Designing a minibinder against a winged helix regulator

The starting design is a 91-residue minibinder that rests its helix and fifth strand against a largely helical site on a Lachnospiraceae winged helix family transcriptional regulator, possibly one domain of that protein.

Target: MGRKEFDTLRLLLQDTKKVYTKEQIYSLVWNDAYCGDENAVTVHIGRLRNKIEDDSRIPRYVLTIWEIGYKLGDML

Starting design: GFRIERTDSGNRRIFIFNVDDDDKRYEFIFIIERSSDDNTYILTIFVYITGDGKEKTEVFTLEFRVSGDIDDETIRIIFRLFIRLFMSEID

Folding the sequences together gives this model.
Amino acid sequence: MGRKEFDTLRLLLQDTKKVYTKEQIYSLVWNDAYCGDENAVTVHIGRLRNKIEDDSRIPRYVLTIWEIGYKLGDML
Amino acid sequence: GFRIERTDSGNRRIFIFNVDDDDKRYEFIFIIERSSDDNTYILTIFVYITGDGKEKTEVFTLEFRVSGDIDDETIRIIFRLFIRLFMSEID
Repeated sequence: MGRKEFDTLRLLLQDTKKVYTKEQIYSLVWNDAYCGDENAVTVHIGRLRNKIEDDSRIPRYVLTIWEIGYKLGDML
Repeated sequence: GFRIERTDSGNRRIFIFNVDDDDKRYEFIFIIERSSDDNTYILTIFVYITGDGKEKTEVFTLEFRVSGDIDDETIRIIFRLFIRLFMSEID
């Protein structure tokens, strides 16, 4: 549970310009074959945001790229 | 409270943060090294806890690579995010 959140933040940091799809996040963080469990990643990103964002409804560090996936924010 | 210590050592920079929570002290050690292979950095995080017994115990470690240029402000943001995440897991 918490380990996956650390692994997700680590993943996004590996390429701060890359947009990772839900499938890519699932495969790399769960270390398992993606089987269409898109809700798992969505719930997971929400939990990560609740722990690290100042306001999870206005994310600055974990951004949604509409219809593509997620990336690290440009707070840098 | 929260304190920040910074120590430079050659090609490696070390950031040390201490957080007191109840009767425990969490020490976060953030190590940043420039990789000699390409334009990447190796970031390593250790978390230690010290309790009433005075014994320092490692409770977390994570290592990863970051591509591209990162400055000190970005490093501090990254470490703050990891501290937030870690402390939320123990509450």

The binder's Leu81, Phe82, Leu85 and Phe86 cover a hydrophobic patch that includes the target's Phe6, Leu9, Leu13 and Ile52. Its Arg84 and Glu89 form salt bridges with the target's Asp54 and Lys51, respectively. Every structure and effect on binding here is a computed estimate, not a measurement. Each variant makes swaps in the parent sequence, meaning the best binder so far, and is compared with it.

1. Problem: Is predicted binding diminished in the Glu63→Ala, Leu81→Ile variant? Solution: Yes, diminished. In the parent, Glu63 only grazes the target's Arg10, while Leu81 sits against its Leu9 and Tyr61. The variant has no reliable docked position. Isoleucine's branching near the backbone may fit poorly, but neither swap is isolated.

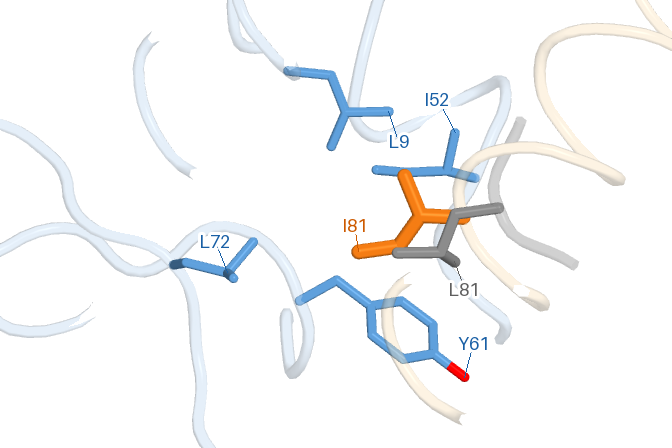
Leu81→Ile, with the old side chain gray, the new one orange, and the target's Leu9, Ile52, Tyr61 and Leu72 blue. These views use one predicted model apiece and draw its polar contacts as dashes; only those that persist from model to model count as bonds in the text.

2. Problem: What does Phe64→Leu do to predicted affinity? Solution: Leaves it about the same, so the parent stays. Both side chains lie against the target's Arg10 and Leu13, suggesting that this strand position does not need an aromatic ring.

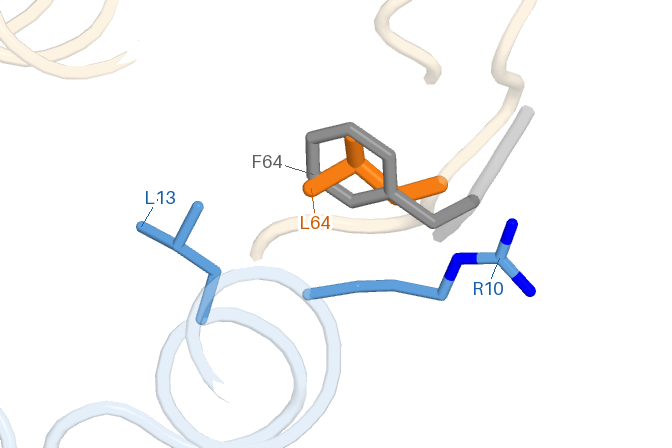
Phe64→Leu beside the target's Arg10 and Leu13.

3. Problem: Would the Phe82→Tyr, Leu85→Phe, Ser88→Thr variant improve our hit? Solution: No, a large predicted setback. The original helix residues touch the target around Phe6, Leu9 and Lys51, and the variant finds no convincing placement. All the replacements add bulk, so crowding is plausible, though the culprit is unclear.

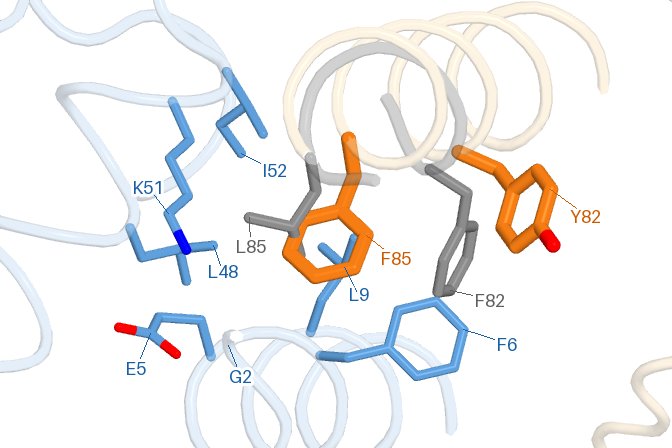
Leu85→Phe and Phe82→Tyr with the target's Phe6, Leu9, Leu48, Lys51 and Ile52.

4. Problem: What is the expected affinity change for Leu62→Met with Leu85→Phe? Solution: A decrease. Leu62 normally touches the target's Arg10, and Leu85 nestles among its Glu5, Phe6, Leu48, Lys51 and Ile52. Docking is again uncertain. The recurring Phe85 may be too large, although it is never tried alone.

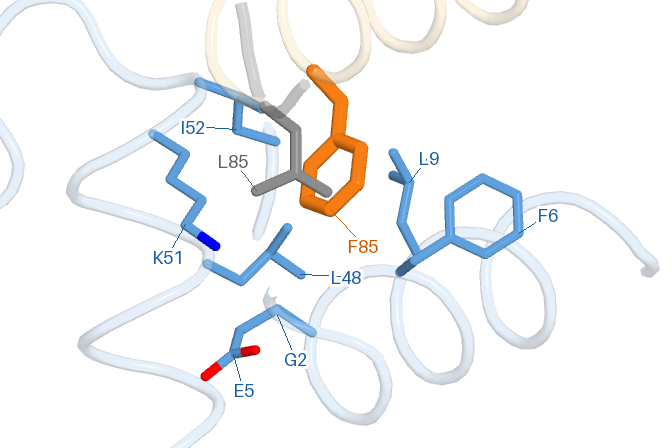
Leu85→Phe among the target's Glu5, Phe6, Leu48, Lys51 and Ile52.

5. Problem: Is modelled binding diminished in the Phe64→Glu, Leu85→Lys, Phe86→Tyr variant? Solution: Yes, greatly, and no dependable complex emerges. The swaps put charges where the binder meets the target's Leu13, Leu48 and Ile52, and a hydroxyl near its Phe6. Burying polar groups is probably costly, but their separate effects are unknown.

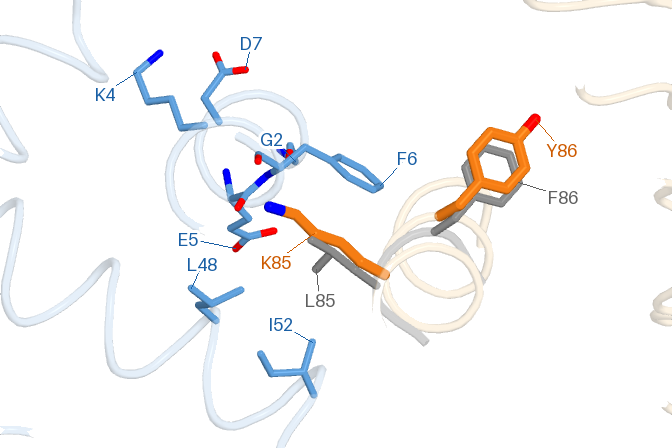
Leu85→Lys and Phe86→Tyr, laid onto the parent's pose, near the target's Glu5, Phe6, Leu48 and Ile52.

6. Problem: What do Leu62→Gln and Phe82→Tyr together do to predicted affinity? Solution: They raise it, and this variant becomes the parent. Gln62 keeps the contact with the target's Arg10 and adds a hydrogen bond to its Asp7, which leucine's side chain cannot make. Tyr82, like phenylalanine, covers the target's Phe6, Leu9 and Leu13. The new bond may help, but the credit belongs to the pair.

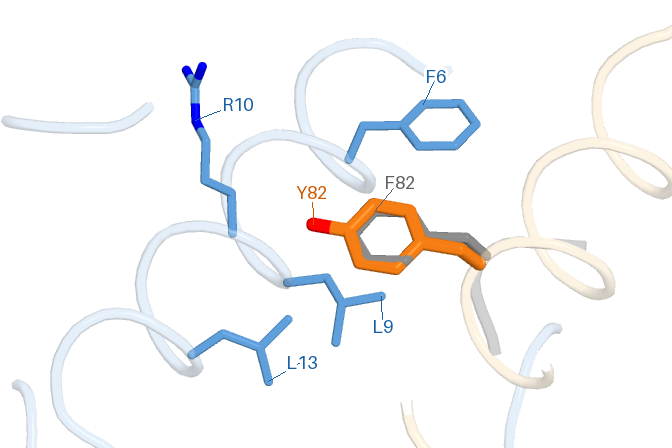
Phe82→Tyr against the target's Phe6, Leu9, Arg10 and Leu13.

7. Problem: Would Ile45→Leu improve our hit? Solution: No, it is predicted to be a lateral change, and the parent stays. Neither residue at this fourth-strand position makes lasting contact with the target. The binder's Tyr82 gains a hydrogen bond to the backbone of the target's Arg10, without evident benefit.

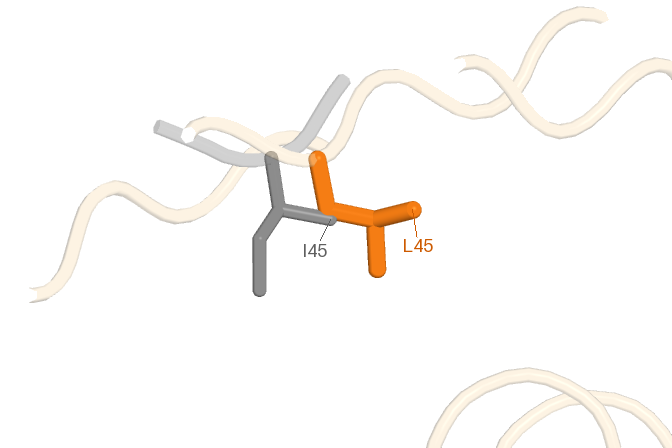
Ile45→Leu, with no target residue near enough to draw.

8. Problem: What is the expected affinity change for Tyr82→Trp? Solution: A decrease. Tryptophan still touches the target's Phe6 and Leu9 but misses Leu13. The binder's Phe60 and Gln62 also lose their respective links to the target's Phe6 and Asp7, although its Ile78 picks up the target's Leu72. The larger ring may push the strand aside.

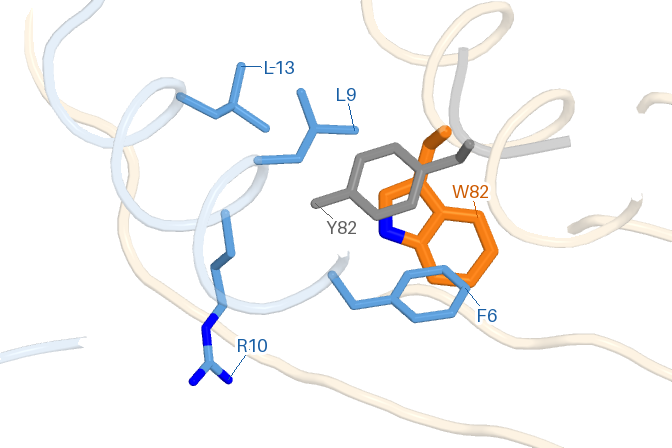
Tyr82→Trp beside the target's Phe6, Leu9, Arg10 and Leu13.

9. Problem: Is predicted binding diminished in the Leu85→Gln variant? Solution: Yes, sharply. This swap alone leaves the binder without a trustworthy docked position. The pocket lined by the target's Phe6, Leu48 and Ile52 seems ill suited to a polar amide. Taken with the phenylalanine and lysine variants, this suggests it prefers both leucine's size and its hydrophobicity.

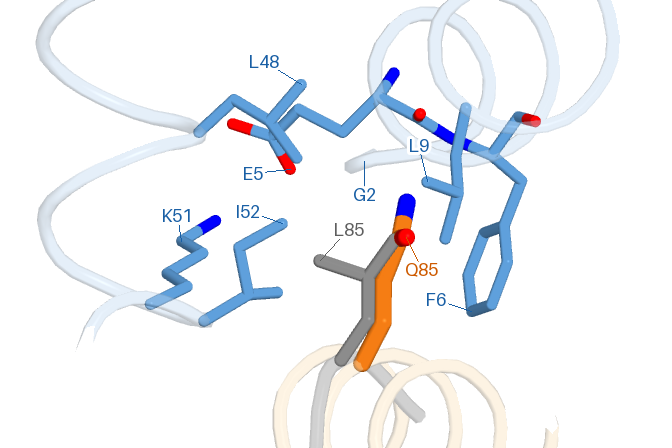
Leu85→Gln, laid onto the parent's pose, among the target's Phe6, Leu9, Leu48 and Ile52.

10. Problem: What does Ser88→Ala do to modelled affinity? Solution: Raises it, so Ala88 joins the parent sequence. Both residues touch the target's Lys51, and the contacts therefore do not explain the gain. Alanine's stronger preference for helices may steady this end of the binder.

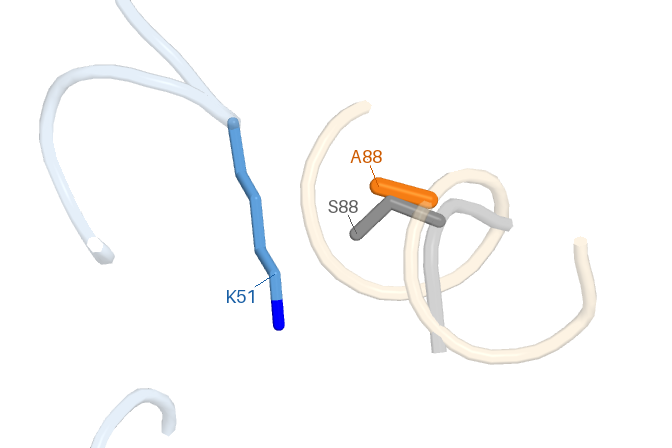
Ser88→Ala next to the target's Lys51.

11. Problem: Would the Glu63→Arg, Thr74→Leu, Arg80→Ile variant improve our hit? Solution: Yes, a predicted improvement, and all three swaps carry forward. Position 74 shifts from the target's Met75 to its Thr16, Ile80 now brushes its Tyr61, and Leu81 reaches its Ile52. Arg63 loses glutamate's faint contact with the target's Arg10. A broader hydrophobic helix face may be responsible, but no swap can be singled out.

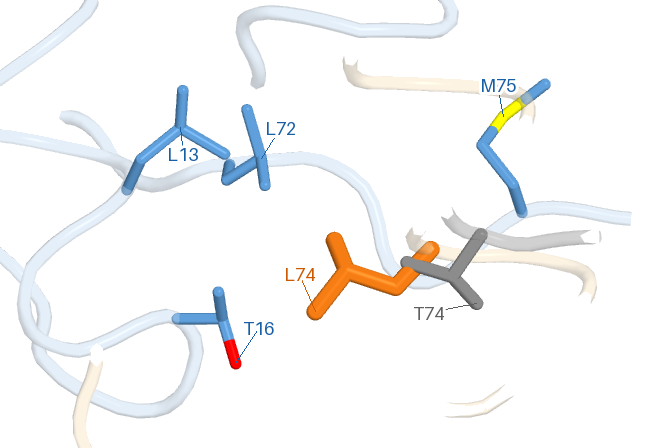
Thr74→Leu near the target's Leu13, Thr16, Leu72 and Met75.

12. Problem: What is the expected affinity change for Phe60→Leu, Phe64→Glu and Glu89→Asn together? Solution: A large decrease. Leu60 loses hold of the target's Phe6. Glu64 forms a salt bridge with the target's Arg10 but gives up its Leu13. Asn89 trades a salt bridge to the target's Lys51 for hydrogen bonds to that residue and its Glu5. The new polar contacts apparently cannot repay the combined losses.

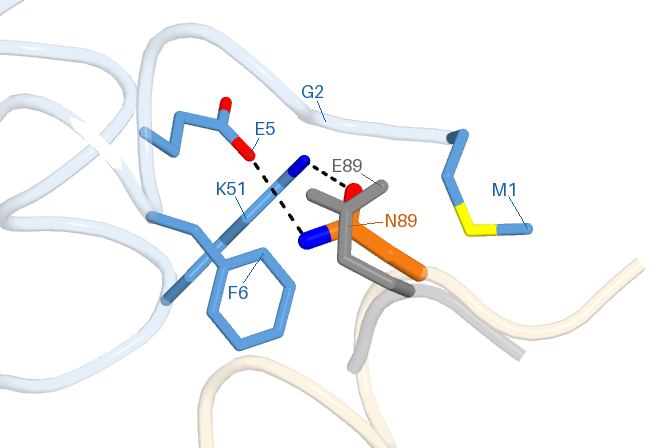
Glu89→Asn near the target's Gly2, Glu5, Phe6 and Lys51.

13. Problem: Is predicted binding diminished in the Arg65→Ala variant? Solution: No, it is essentially unchanged, and the parent stays. Either residue only skims the target's Gln14, so the long side chain probably contributes little. Added packing between the binder's Glu89 and the target's Lys51 brings no clear gain.

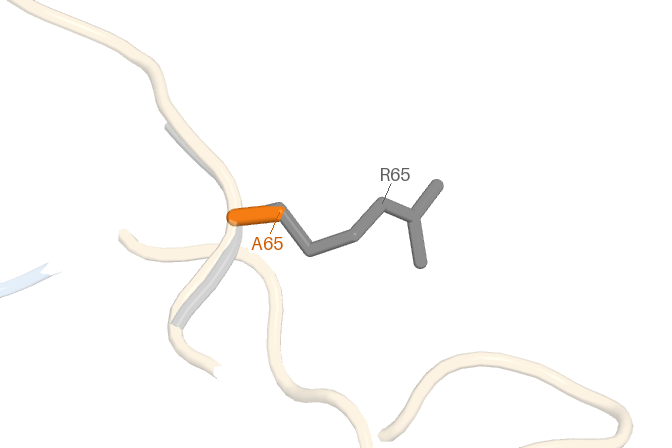
Arg65→Ala, with no target residue within drawing range.

14. Problem: What do Gln62→Arg and Tyr82→Gln do to predicted affinity? Solution: They reduce it greatly, leaving the binding arrangement unresolved. Arginine puts a positive charge beside the target's Arg10, while glutamine removes the ring covering its Phe6, Leu9 and Leu13. Either could account for the loss.

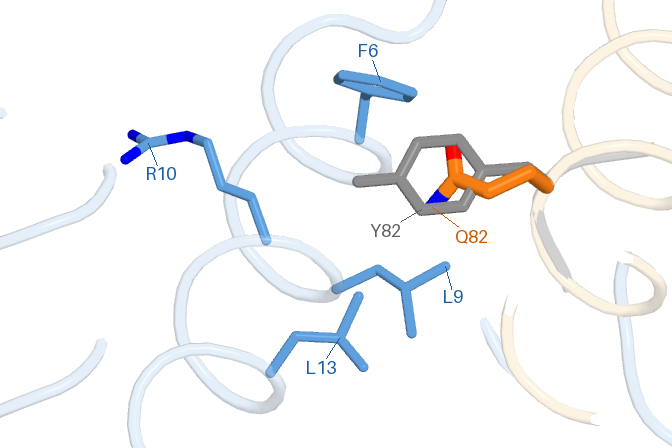
Tyr82→Gln facing the target's Phe6, Leu9, Arg10 and Leu13.

15. Problem: Would Arg84→Gln improve our hit? Solution: No, a large predicted setback. Arginine lies against the target's Ile52, hydrogen bonds to that residue's backbone and pairs with its Asp54. Shorter, neutral glutamine merely grazes the target's Lys51 and Ile52. Reach and charge both seem to matter, and a new contact between the binder's Glu73 and the target's Met75 does not compensate.

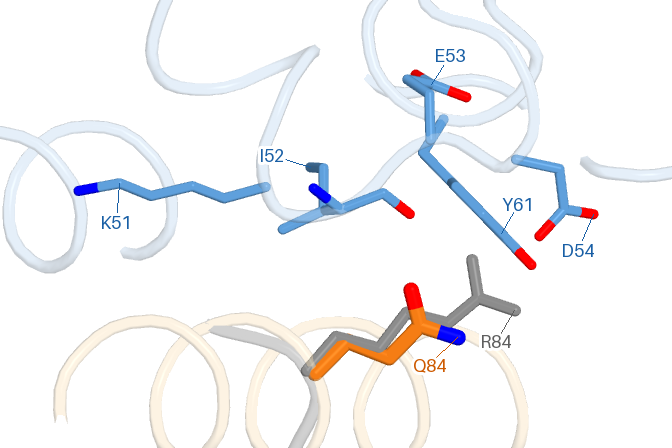
Arg84→Gln near the target's Lys51, Ile52, Asp54 and Tyr61.

16. Problem: What is the expected affinity change for Gly68→Gln? Solution: An increase, and the swap is kept. This loop glycine has no lasting target contact, whereas glutamine hydrogen bonds to the backbone of the target's Leu13 and Thr16 and rests against Thr16. The binder's Val66, Glu73 and Leu85 also gain contacts with the target's Gln14, Met75 and Leu9, respectively. The amide probably anchors this edge of the interface.

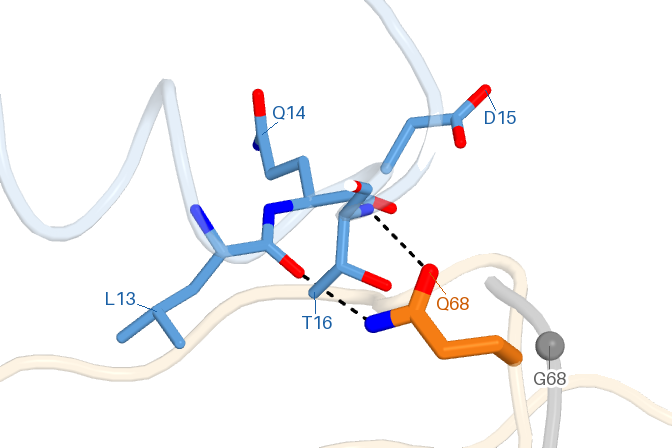
Gly68→Gln beside the target's Leu13, Gln14, Asp15 and Thr16.

The best design overall carries Leu62→Gln, Glu63→Arg, Gly68→Gln, Thr74→Leu, Arg80→Ile, Phe82→Tyr and Ser88→Ala. It is predicted to bind far better than the starting design, with a confidently modelled interface.

Final design: GFRIERTDSGNRRIFIFNVDDDDKRYEFIFIIERSSDDNTYILTIFVYITGDGKEKTEVFTQRFRVSQDIDDELIRIIFILYIRLFMAEID

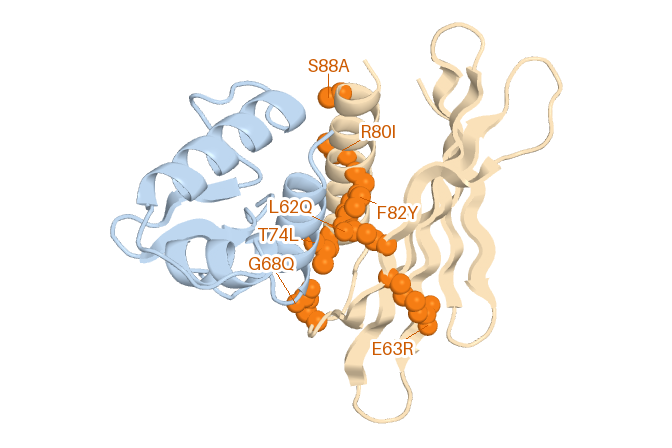
The final complex, with the target pale blue, the binder pale orange and the side chains changed from the start as orange spheres.

So what does this target want? The predictions favor a snug hydrophobic center over its Phe6, Leu9, Leu13, Leu48 and Ile52, supplied by the binder's Leu81, Leu85 and a single aromatic ring at 82. Phe60 and Phe86 flank it, and position 64 accepts phenylalanine or leucine.

Around that center, they favor a binder with Arg84 reaching the target's Asp54 and Gln68 bonding to the target's backbone, plus a small alanine at 88. Gln62, Leu74 and Ile80 also belong to favored variants, though only in combination with other swaps. The predictions discourage polar or bulkier residues at 85, tryptophan at 82, glutamine at 84, and giving up hydrophobic packing for extra polar contacts.